Student: Which surface of the target does the binder cover? The target is a STAS domain-containing protein from Intrasporangiaceae, possibly just one domain of it, and the binder is a nanobody.

Target: MTAIDESATYARSTTLREASLTQDLLGLRSTVADVLLSHAGRVVVDVSDLDRPSSSAVAALLWAKRSCARAGVEFEVRGARTSNRDVLRRCGLRLGDGGRQ

Starting nanobody: EVQLVESGGGLVQPGGSLRLSCAASGRTFSNFIMAWFRQAPGQEREFVAGINVNTGRTLYADSVRGRFTNSRDNSKNTLYLQMNSLRAEDTAVYYCAALDIGTTGGTIDESDVDYWGQGTLVTVSS

Predicted structure:
Amino acid sequence: MTAIDESATYARSTTLREASLTQDLLGLRSTVADVLLSHAGRVVVDVSDLDRPSSSAVAALLWAKRSCARAGVEFEVRGARTSNRDVLRRCGLRLGDGGRQ
Amino acid sequence: EVQLVESGGGLVQPGGSLRLSCAASGRTFSNFIMAWFRQAPGQEREFVAGINVNTGRTLYADSVRGRFTNSRDNSKNTLYLQMNSLRAEDTAVYYCAALDIGTTGGTIDESDVDYWGQGTLVTVSS
């Protein structure tokens, strides 16, 4: 029985950074693979250090959102800069309150 | 492309053990989910076990939990399925499968598999 473990959320977080985006996307993919296997916890992606949403970053975030949804796991994007929020929201991403600047 | 070759199938008595191997060649295993599926006579192909090749996290079908162990040898690009306490209902063709994580969008089932091996037959019979 996992009722207590379900409420004690295991947050899996990763960061997408402009300077290391290719490497960070690999980390995101590995995190999502674990969600597909575990069906537990939630995924938080911090994008505060991402200056603009490249097409590959947006595609990866949407893929992660869909993957988490199919596994029944919560997915959240944090730290989106004000200039990026409209693009990310139009793509269907739920943005957390942590967006600043 | 990934090429997958299974081996280790055969005839075994109930309660016995077998170890299946899946050798992968072509592009690397990085960021893939590797899995075993099986198809018994007259049945649809079903998921048996999966593993994240980067982290080692595993998932098992309820019918094999506690009896089968999925593992990977990182140095040989080889996936193993150790099958213990075999039962007649484990008789099936066992397939190695690989999911390119970039295309996976849900639970692990047959429709998510990008690459299949040709299968190896396991027969559990007295």
């Amino acid at each position: 029985m996992t009722a207590i473990d379900e409420s004690a959320t295991y947050a899996r977080s990763t960061t997408l950074r402009e300077a290391s985006l290719t490497q960070d996307l690999l980390g995101l993919r590995s995190t999502v693979a674990d969600v597909l296997l575990s069906h537990a916890g939630r995924v938080v992606v911090d994008v505060s250090d991402l200056d603009r949403p490249s097409s590959s970053a947006v595609a990866a975030l949407l893929w992660a959102k869909r993957s988490c949804a199919r596994a029944g796991v919560e997915f959240e994007v944090r730290g989106a800069r004000t200039s990026n929020r409209d693009v990310l929201r139009r793509c269907g991403l739920r943005l957390g309150d942590g967006g600043r600047q | 492309e990934v090429q997958l070759v299974e081996s280790g199938g055969g005839l075994v008595q109930p309660g016995g053990s077998l170890r299946l191997s899946c050798a992968a060649s072509g592009r690397t295993f990085s960021n893939f989910i590797m899995a075993w599926f099986r198809q018994a006579p007259g049945q649809e192909r079903e998921f048996v076990a999966g593993i994240n090749v980067n982290t080692g996290r595993t998932l098992y079908a309820d019918s094999v939990r506690g009896r089968f162990t999925n593992s990977r040898d990182n140095s040989k690009n080889t996936l193993y399925l150790q099958m213990n306490s075999l039962r007649a209902e484990d008789t099936a063709v066992y397939y190695c499968a690989a999911l390119d994580i970039g295309t996976t969008g849900g639970t692990i089932d047959e429709s998510d598999v990008d690459y299949w091996g040709q299968g190896t037959l396991v027969t559990v019979s007295s």

Tutor: The site is mostly helical, taking in target residues 29 to 38 and 63 to 71, plus Tyr10 on a strand. Every structure and binding outcome here is predicted, and none is measured. Numbering is sequential along each chain, with no antibody scheme.

Student: The starting nanobody has no reliable pose, so its CDR3 residue Ile108 has no known partners. Would p.Ile108Trp make the complex more or less stable?

Tutor: Much more stable, by prediction. Trp108 rests against the target's Leu36 and Leu37, where its broad ring probably covers nonpolar surface that isoleucine cannot. This design becomes the current lead.

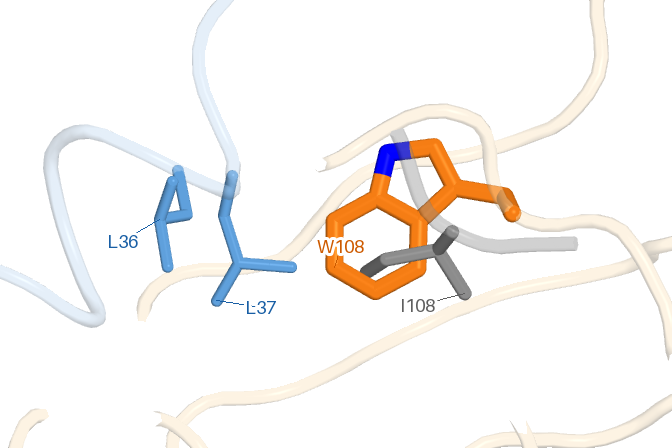
The p.Ile108Trp mutation by target Leu36 and Leu37, with the old binder laid onto the new pose, the old side chain gray, the new one orange and target residues blue. Dashes in these pictures mark polar contacts in a single prediction; the text counts only contacts that most of the models share.

Student: Thr103 in CDR3 grazes the target's Arg70. True or false: p.Thr103Glu changes binding very little.

Tutor: False; predicted binding deteriorates sharply, and no dependable pose remains. Glutamate looks a natural partner for arginine, so the contacts don't explain this. Thr103 stays.

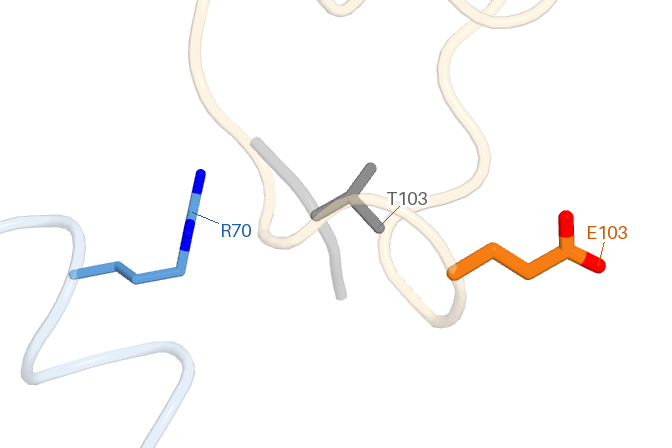
The p.Thr103Glu variant laid onto the earlier pose, beside target Arg70.

Student: Asn31 in CDR1 brushes the target's Arg29. Does p.Asn31Trp reduce affinity?

Tutor: No, predicted affinity increases. Trp31 lies against Arg29, as does the binder's Ile101 now. An aromatic face plausibly suits arginine's long chain and flat, charged tip. The mutation is kept.

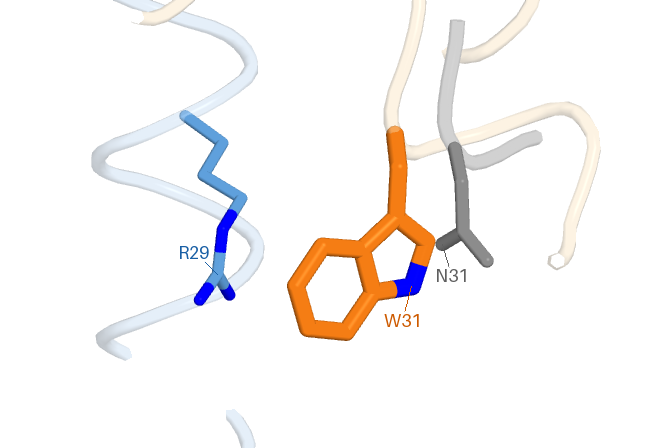
The p.Asn31Trp mutation beside target Arg29.

Student: Gly105 in CDR3 has only glancing contact with the target's Arg70 and Ala71. Briefly: p.Gly105Arg and binding?

Tutor: It improves modelled binding and joins the current lead. Arg105 lies along Arg70, and the binder's Thr104 settles against target Leu36. Despite the like charges, a long, flexible side chain may add useful contact here.

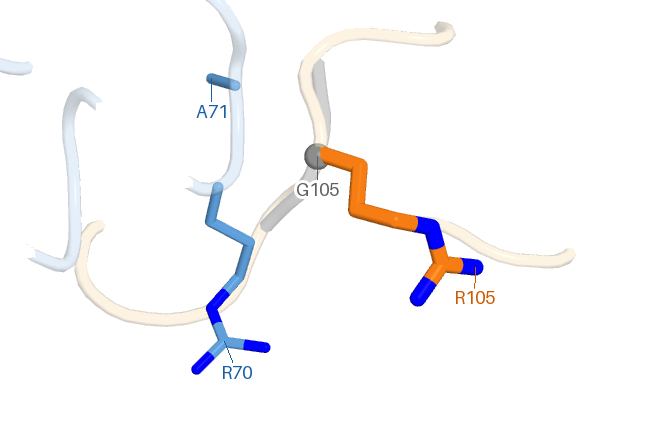
The p.Gly105Arg mutation near target Arg70 and Ala71.

Student: Binder Thr103 still skims target Arg70. Does p.Thr103Glu make this design bind better?

Tutor: No, predicted binding stays about the same, so Thr103 remains. Glu103 only skims Arg70 too, while the backbone of binder Gly102 trades its hydrogen bond to target Ser67 for one to Arg70. With Trp31 and Arg105 present, the interface may tolerate a change it previously could not.

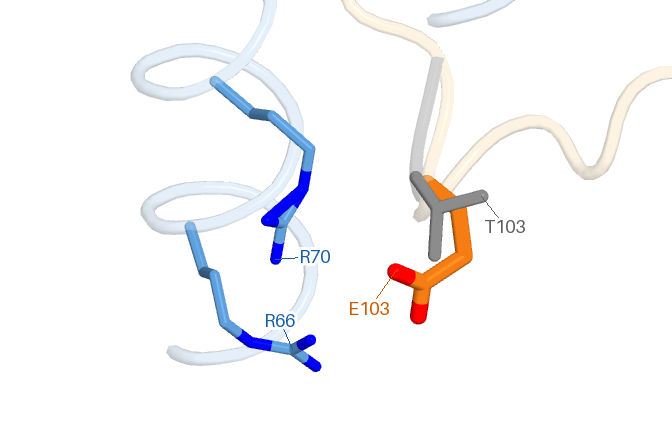
The p.Thr103Glu mutation near target Arg66 and Arg70.

Student: Thr55 in CDR2 sits against the target's Asp34 and hydrogen-bonds to it. With p.Thr55Ser, is the complex more or less stable?

Tutor: About equally stable in the prediction, and Thr55 is retained. Serine loses the snug contact but keeps the hydrogen bond, suggesting that the methyl group adds little.

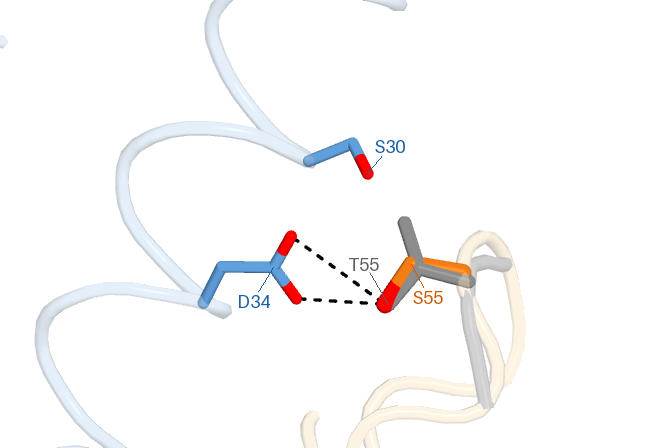
The p.Thr55Ser mutation near target Ser30 and Asp34.

Student: Binder Arg105 leans on target Arg70. True or false: p.Arg105Phe makes little difference.

Tutor: False; computed binding falls steeply, leaving no trustworthy pose. Glycine and arginine are both accommodated, so a rigid ring may be the problem. Arg105 stays.

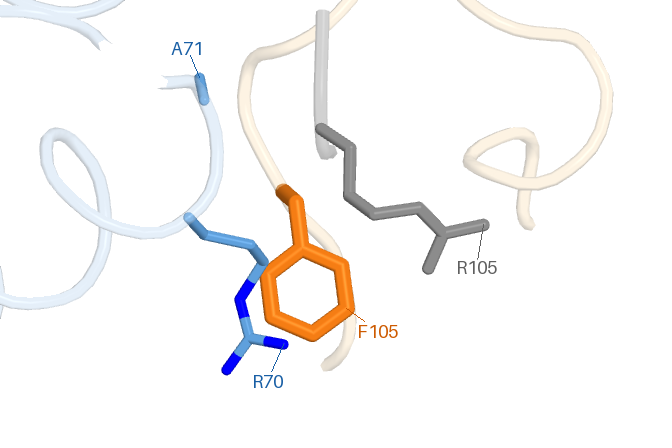
The p.Arg105Phe variant laid onto the earlier pose, near target Arg70 and Ala71.

Student: Gly50 in CDR2 just reaches the target's Leu37. Does p.Gly50Leu lower affinity?

Tutor: Yes, predicted affinity drops greatly, so it is discarded. Leu50 does meet Leu37, and binder Gly102 gains a backbone hydrogen bond to target Arg70. But the binder's Ile33, Asn52 and Leu59 lose their close fit to target Leu36, Ala33 and Leu37, respectively. The added bulk probably props the surfaces apart.

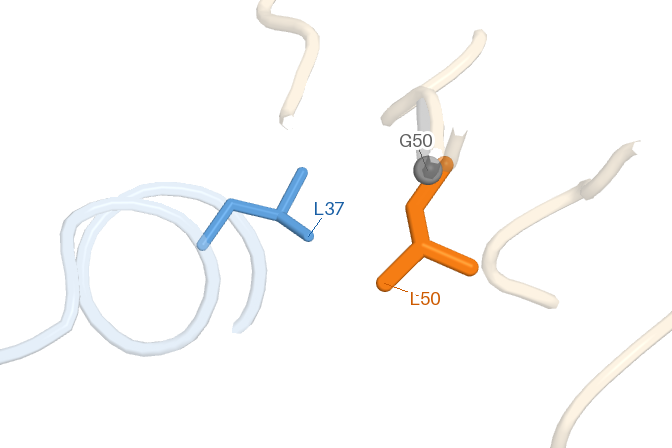
The p.Gly50Leu mutation beside target Leu37.

Student: Ser30 in CDR1 lightly touches the target's Arg29. What does p.Ser30Glu do to binding?

Tutor: Essentially nothing, by prediction, and it isn't kept. Glu30 finds no lasting partner. Binder Trp31 gains a backbone hydrogen bond to Arg29, while Thr104 slips off target Leu36, and these changes may cancel.

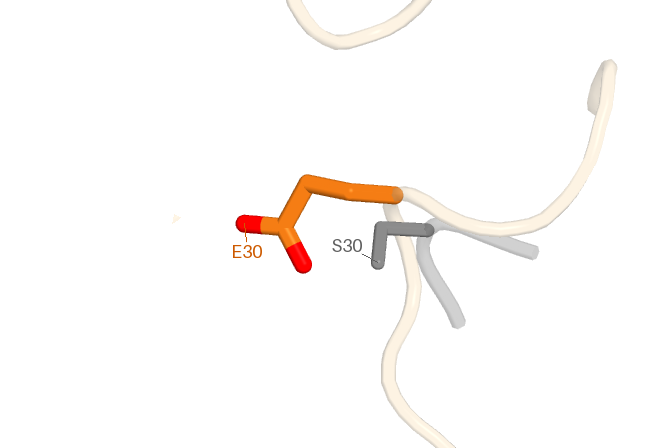
The p.Ser30Glu mutation, with no target residue close enough to draw.

Student: Binder Ile33 nestles against target Ala33, Leu36 and Leu37, Thr55 bonds to Asp34, and Trp108 covers both leucines. Do p.Ile33Thr, p.Thr55Ser and p.Trp108Ile together improve binding?

Tutor: No, predicted binding is far worse, and none is adopted. Thr33 only grazes Ala33, Ile108 has no stable contact, and Ser55 keeps its hydrogen bond. The pose shifts, and new links, including a salt bridge from binder Asp100 to target Arg29, don't compensate. Lost cover over the leucines is the likely cause, though this step can't divide the blame.

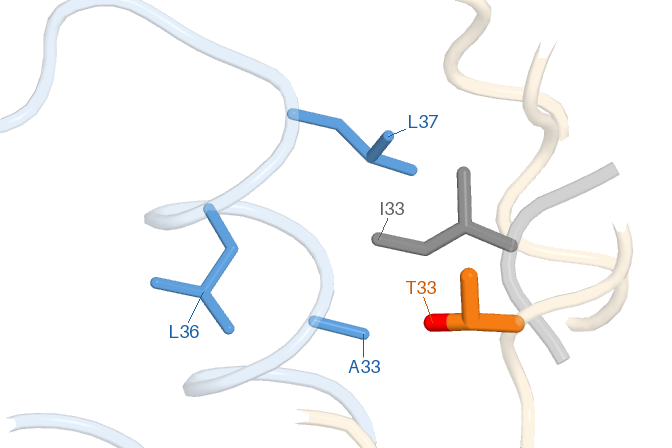
The p.Ile33Thr mutation near target Ala33, Leu36 and Leu37.

Student: Leu99 in CDR3 makes no persistent contact with the target. Would p.Leu99Ala leave the complex more or less stable?

Tutor: Less stable in the model, so Leu99 stays. Ala99 makes no lasting contact either. Hydrogen bonds appear from binder Arg105 and Trp108 to target His39 and Leu37, but binder Asn52, Arg57 and Gly102 lose contacts with target Ala33, Tyr10 and Ser67, respectively. Leu99 may support the loops from behind.

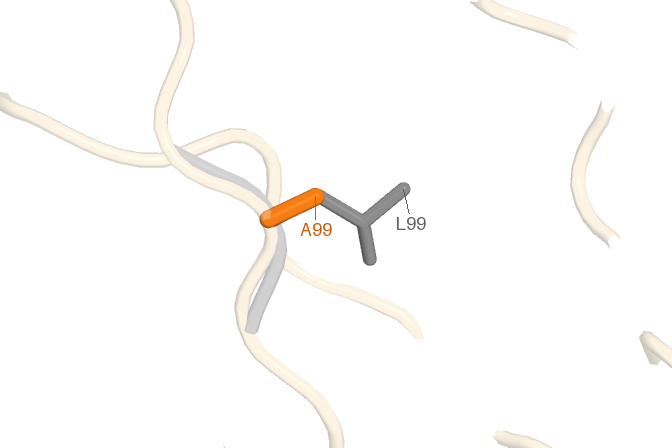
The p.Leu99Ala mutation, with no target residue within drawing range.

Student: Back to binder Arg105, resting on target Arg70. True or false: p.Arg105Tyr hardly alters binding.

Tutor: False; predicted binding deteriorates badly, with no credible pose, and Arg105 is retained. Tyrosine fares like phenylalanine despite its hydroxyl, which again suggests that a stiff ring fits poorly.

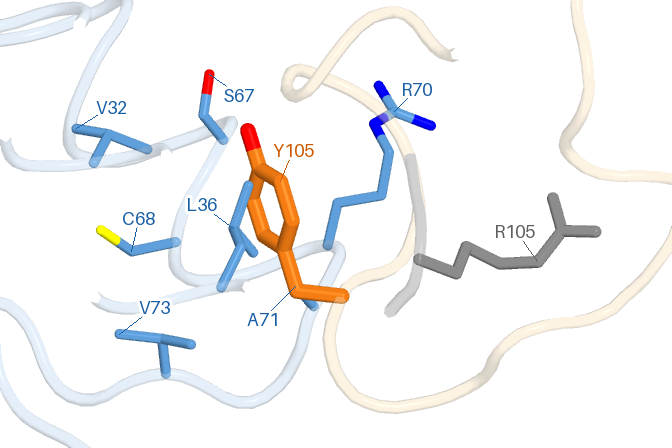
The p.Arg105Tyr variant laid onto the earlier pose, near target residues including Ser67, Arg70 and Ala71.

Student: Leu59 in CDR2 sits against the target's Leu37 and His39. Does p.Leu59Trp reduce affinity?

Tutor: Yes, computed affinity decreases greatly, and Leu59 stays. Trp59 contacts target Asp34 and Leu37 and hydrogen-bonds to Ser38 and the Leu37 backbone. However, the pose moves, and binder Ile33, Asn52 and Arg57 come away from target Leu36, Ala33 and Tyr10. The ring seems to win its contacts at its neighbours' expense.

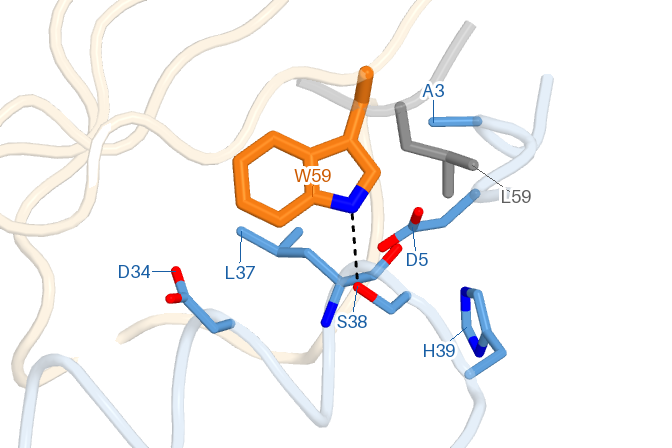
The p.Leu59Trp mutation near target residues including Asp34, Leu37, Ser38 and His39.

Student: Binder Ser30, Ile51 and Thr103 only brush target Arg29, Leu37 and Arg70, respectively. Briefly: p.Ser30Asp, p.Ile51Val and p.Thr103Glu together?

Tutor: They improve predicted binding, and all enter the current lead. Asp30 makes a backbone hydrogen bond to Arg29, Val51 still just brushes Leu37, and Glu103 forms a salt bridge with Arg70, although binder Gly102 loses its bond to target Ser67. Acids near these arginines may help, but p.Thr103Glu alone never did, so no single mutation earns the credit.

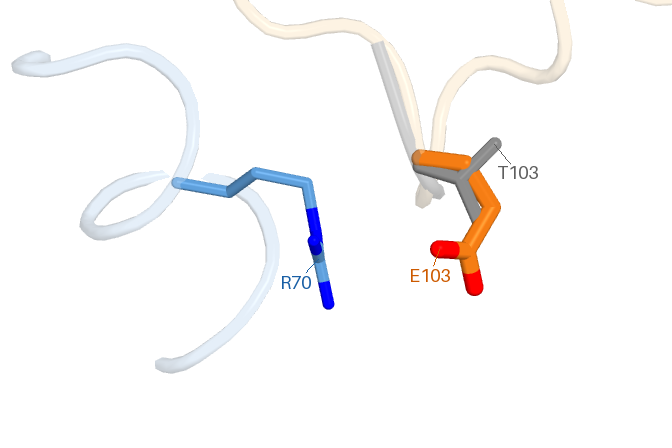
The p.Thr103Glu mutation beside target Arg70.

Student: Ile33 in CDR1 still fits against target Ala33, Leu36 and Leu37. Does p.Ile33Thr by itself make binding better?

Tutor: No, modelled binding is much worse, and the pose becomes unreliable. A smaller, polar side chain probably covers this greasy patch poorly. Ile33 stays.

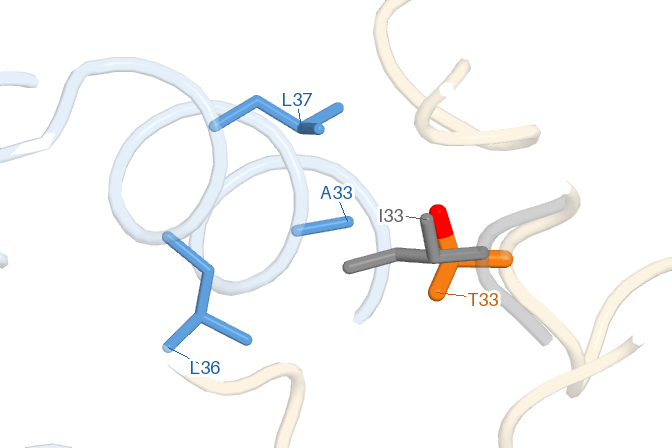
The p.Ile33Thr variant laid onto the earlier pose, near target Ala33, Leu36 and Leu37.

Student: Binder Trp108 spans target Leu36 and Leu37. With p.Trp108Ile alone, is the complex more or less stable?

Tutor: Far less stable, by prediction, with no convincing pose. Even with the other gains in place, being hydrophobic seems insufficient without tryptophan's breadth. Trp108 is kept.

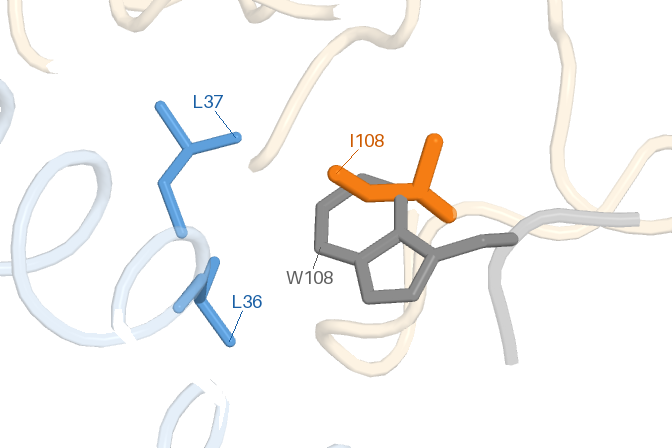
The p.Trp108Ile variant laid onto the earlier pose, near target Leu36 and Leu37.

Student: Binder Gly50 and Leu59 now both graze target Leu37, while Trp108 covers Leu36 and Leu37. True or false: p.Gly50Tyr, p.Leu59Phe and p.Trp108Met together change little.

Tutor: False; predicted binding deteriorates severely, no pose can be trusted, and the current lead stands. Crowding at binder positions 50 and 59 or losing the tryptophan would each fit earlier steps, but they can't be separated here.

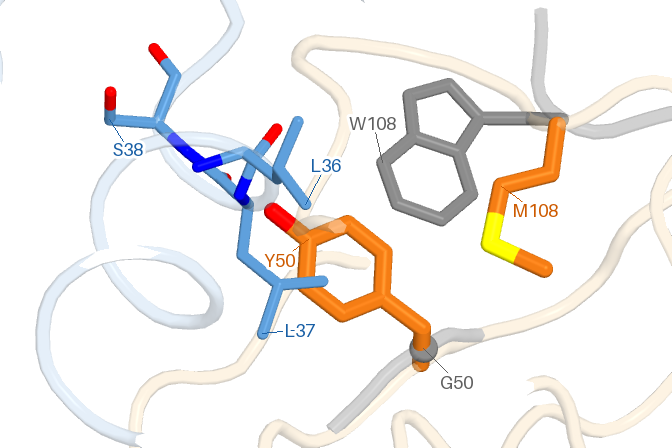
The p.Trp108Met and p.Gly50Tyr mutations laid onto the earlier pose, near target Leu36, Leu37 and Ser38.

Student: Which design is best overall?

Tutor: The one carrying p.Ser30Asp, p.Asn31Trp, p.Ile51Val, p.Thr103Glu, p.Gly105Arg and p.Ile108Trp. It is predicted to bind far better than the start, with a confidently modelled interface.

Final nanobody: EVQLVESGGGLVQPGGSLRLSCAASGRTFDWFIMAWFRQAPGQEREFVAGVNVNTGRTLYADSVRGRFTNSRDNSKNTLYLQMNSLRAEDTAVYYCAALDIGETRGTWDESDVDYWGQGTLVTVSS

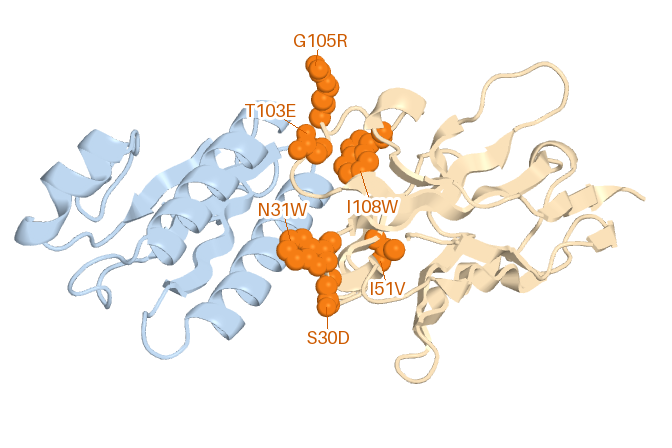
The whole final complex, with the target pale blue, the binder pale orange and side chains that differ from the start as orange spheres.

Student: So what does this target want from a binder?

Tutor: Above all, the predictions favor nonpolar cover for target Ala33, Leu36 and Leu37, through binder Ile33 and the broad ring of Trp108, with Thr104 alongside. At target Arg29 they favor an aromatic at binder position 31, with Ile101 reaching across to target Val32, Ala33 and Trp63. Target Asp34 takes hydrogen bonds from binder Asn52 and a small hydroxyl side chain at position 55, while binder Arg57 lies across target Tyr10, Asp34, Leu37 and Ser38. Near target Arg70, flexible binder Arg105 is favored, though it isn't among the final design's main contacts. The binder's acidic Asp30 and Glu103 are supported only as a set with Val51.

The predictions argue against shrinking binder Ile33, Leu99 or Trp108, adding bulk at positions 50 or 59, and placing phenylalanine or tyrosine at 105. A new contact is a poor trade when it displaces the fit around the target's leucines.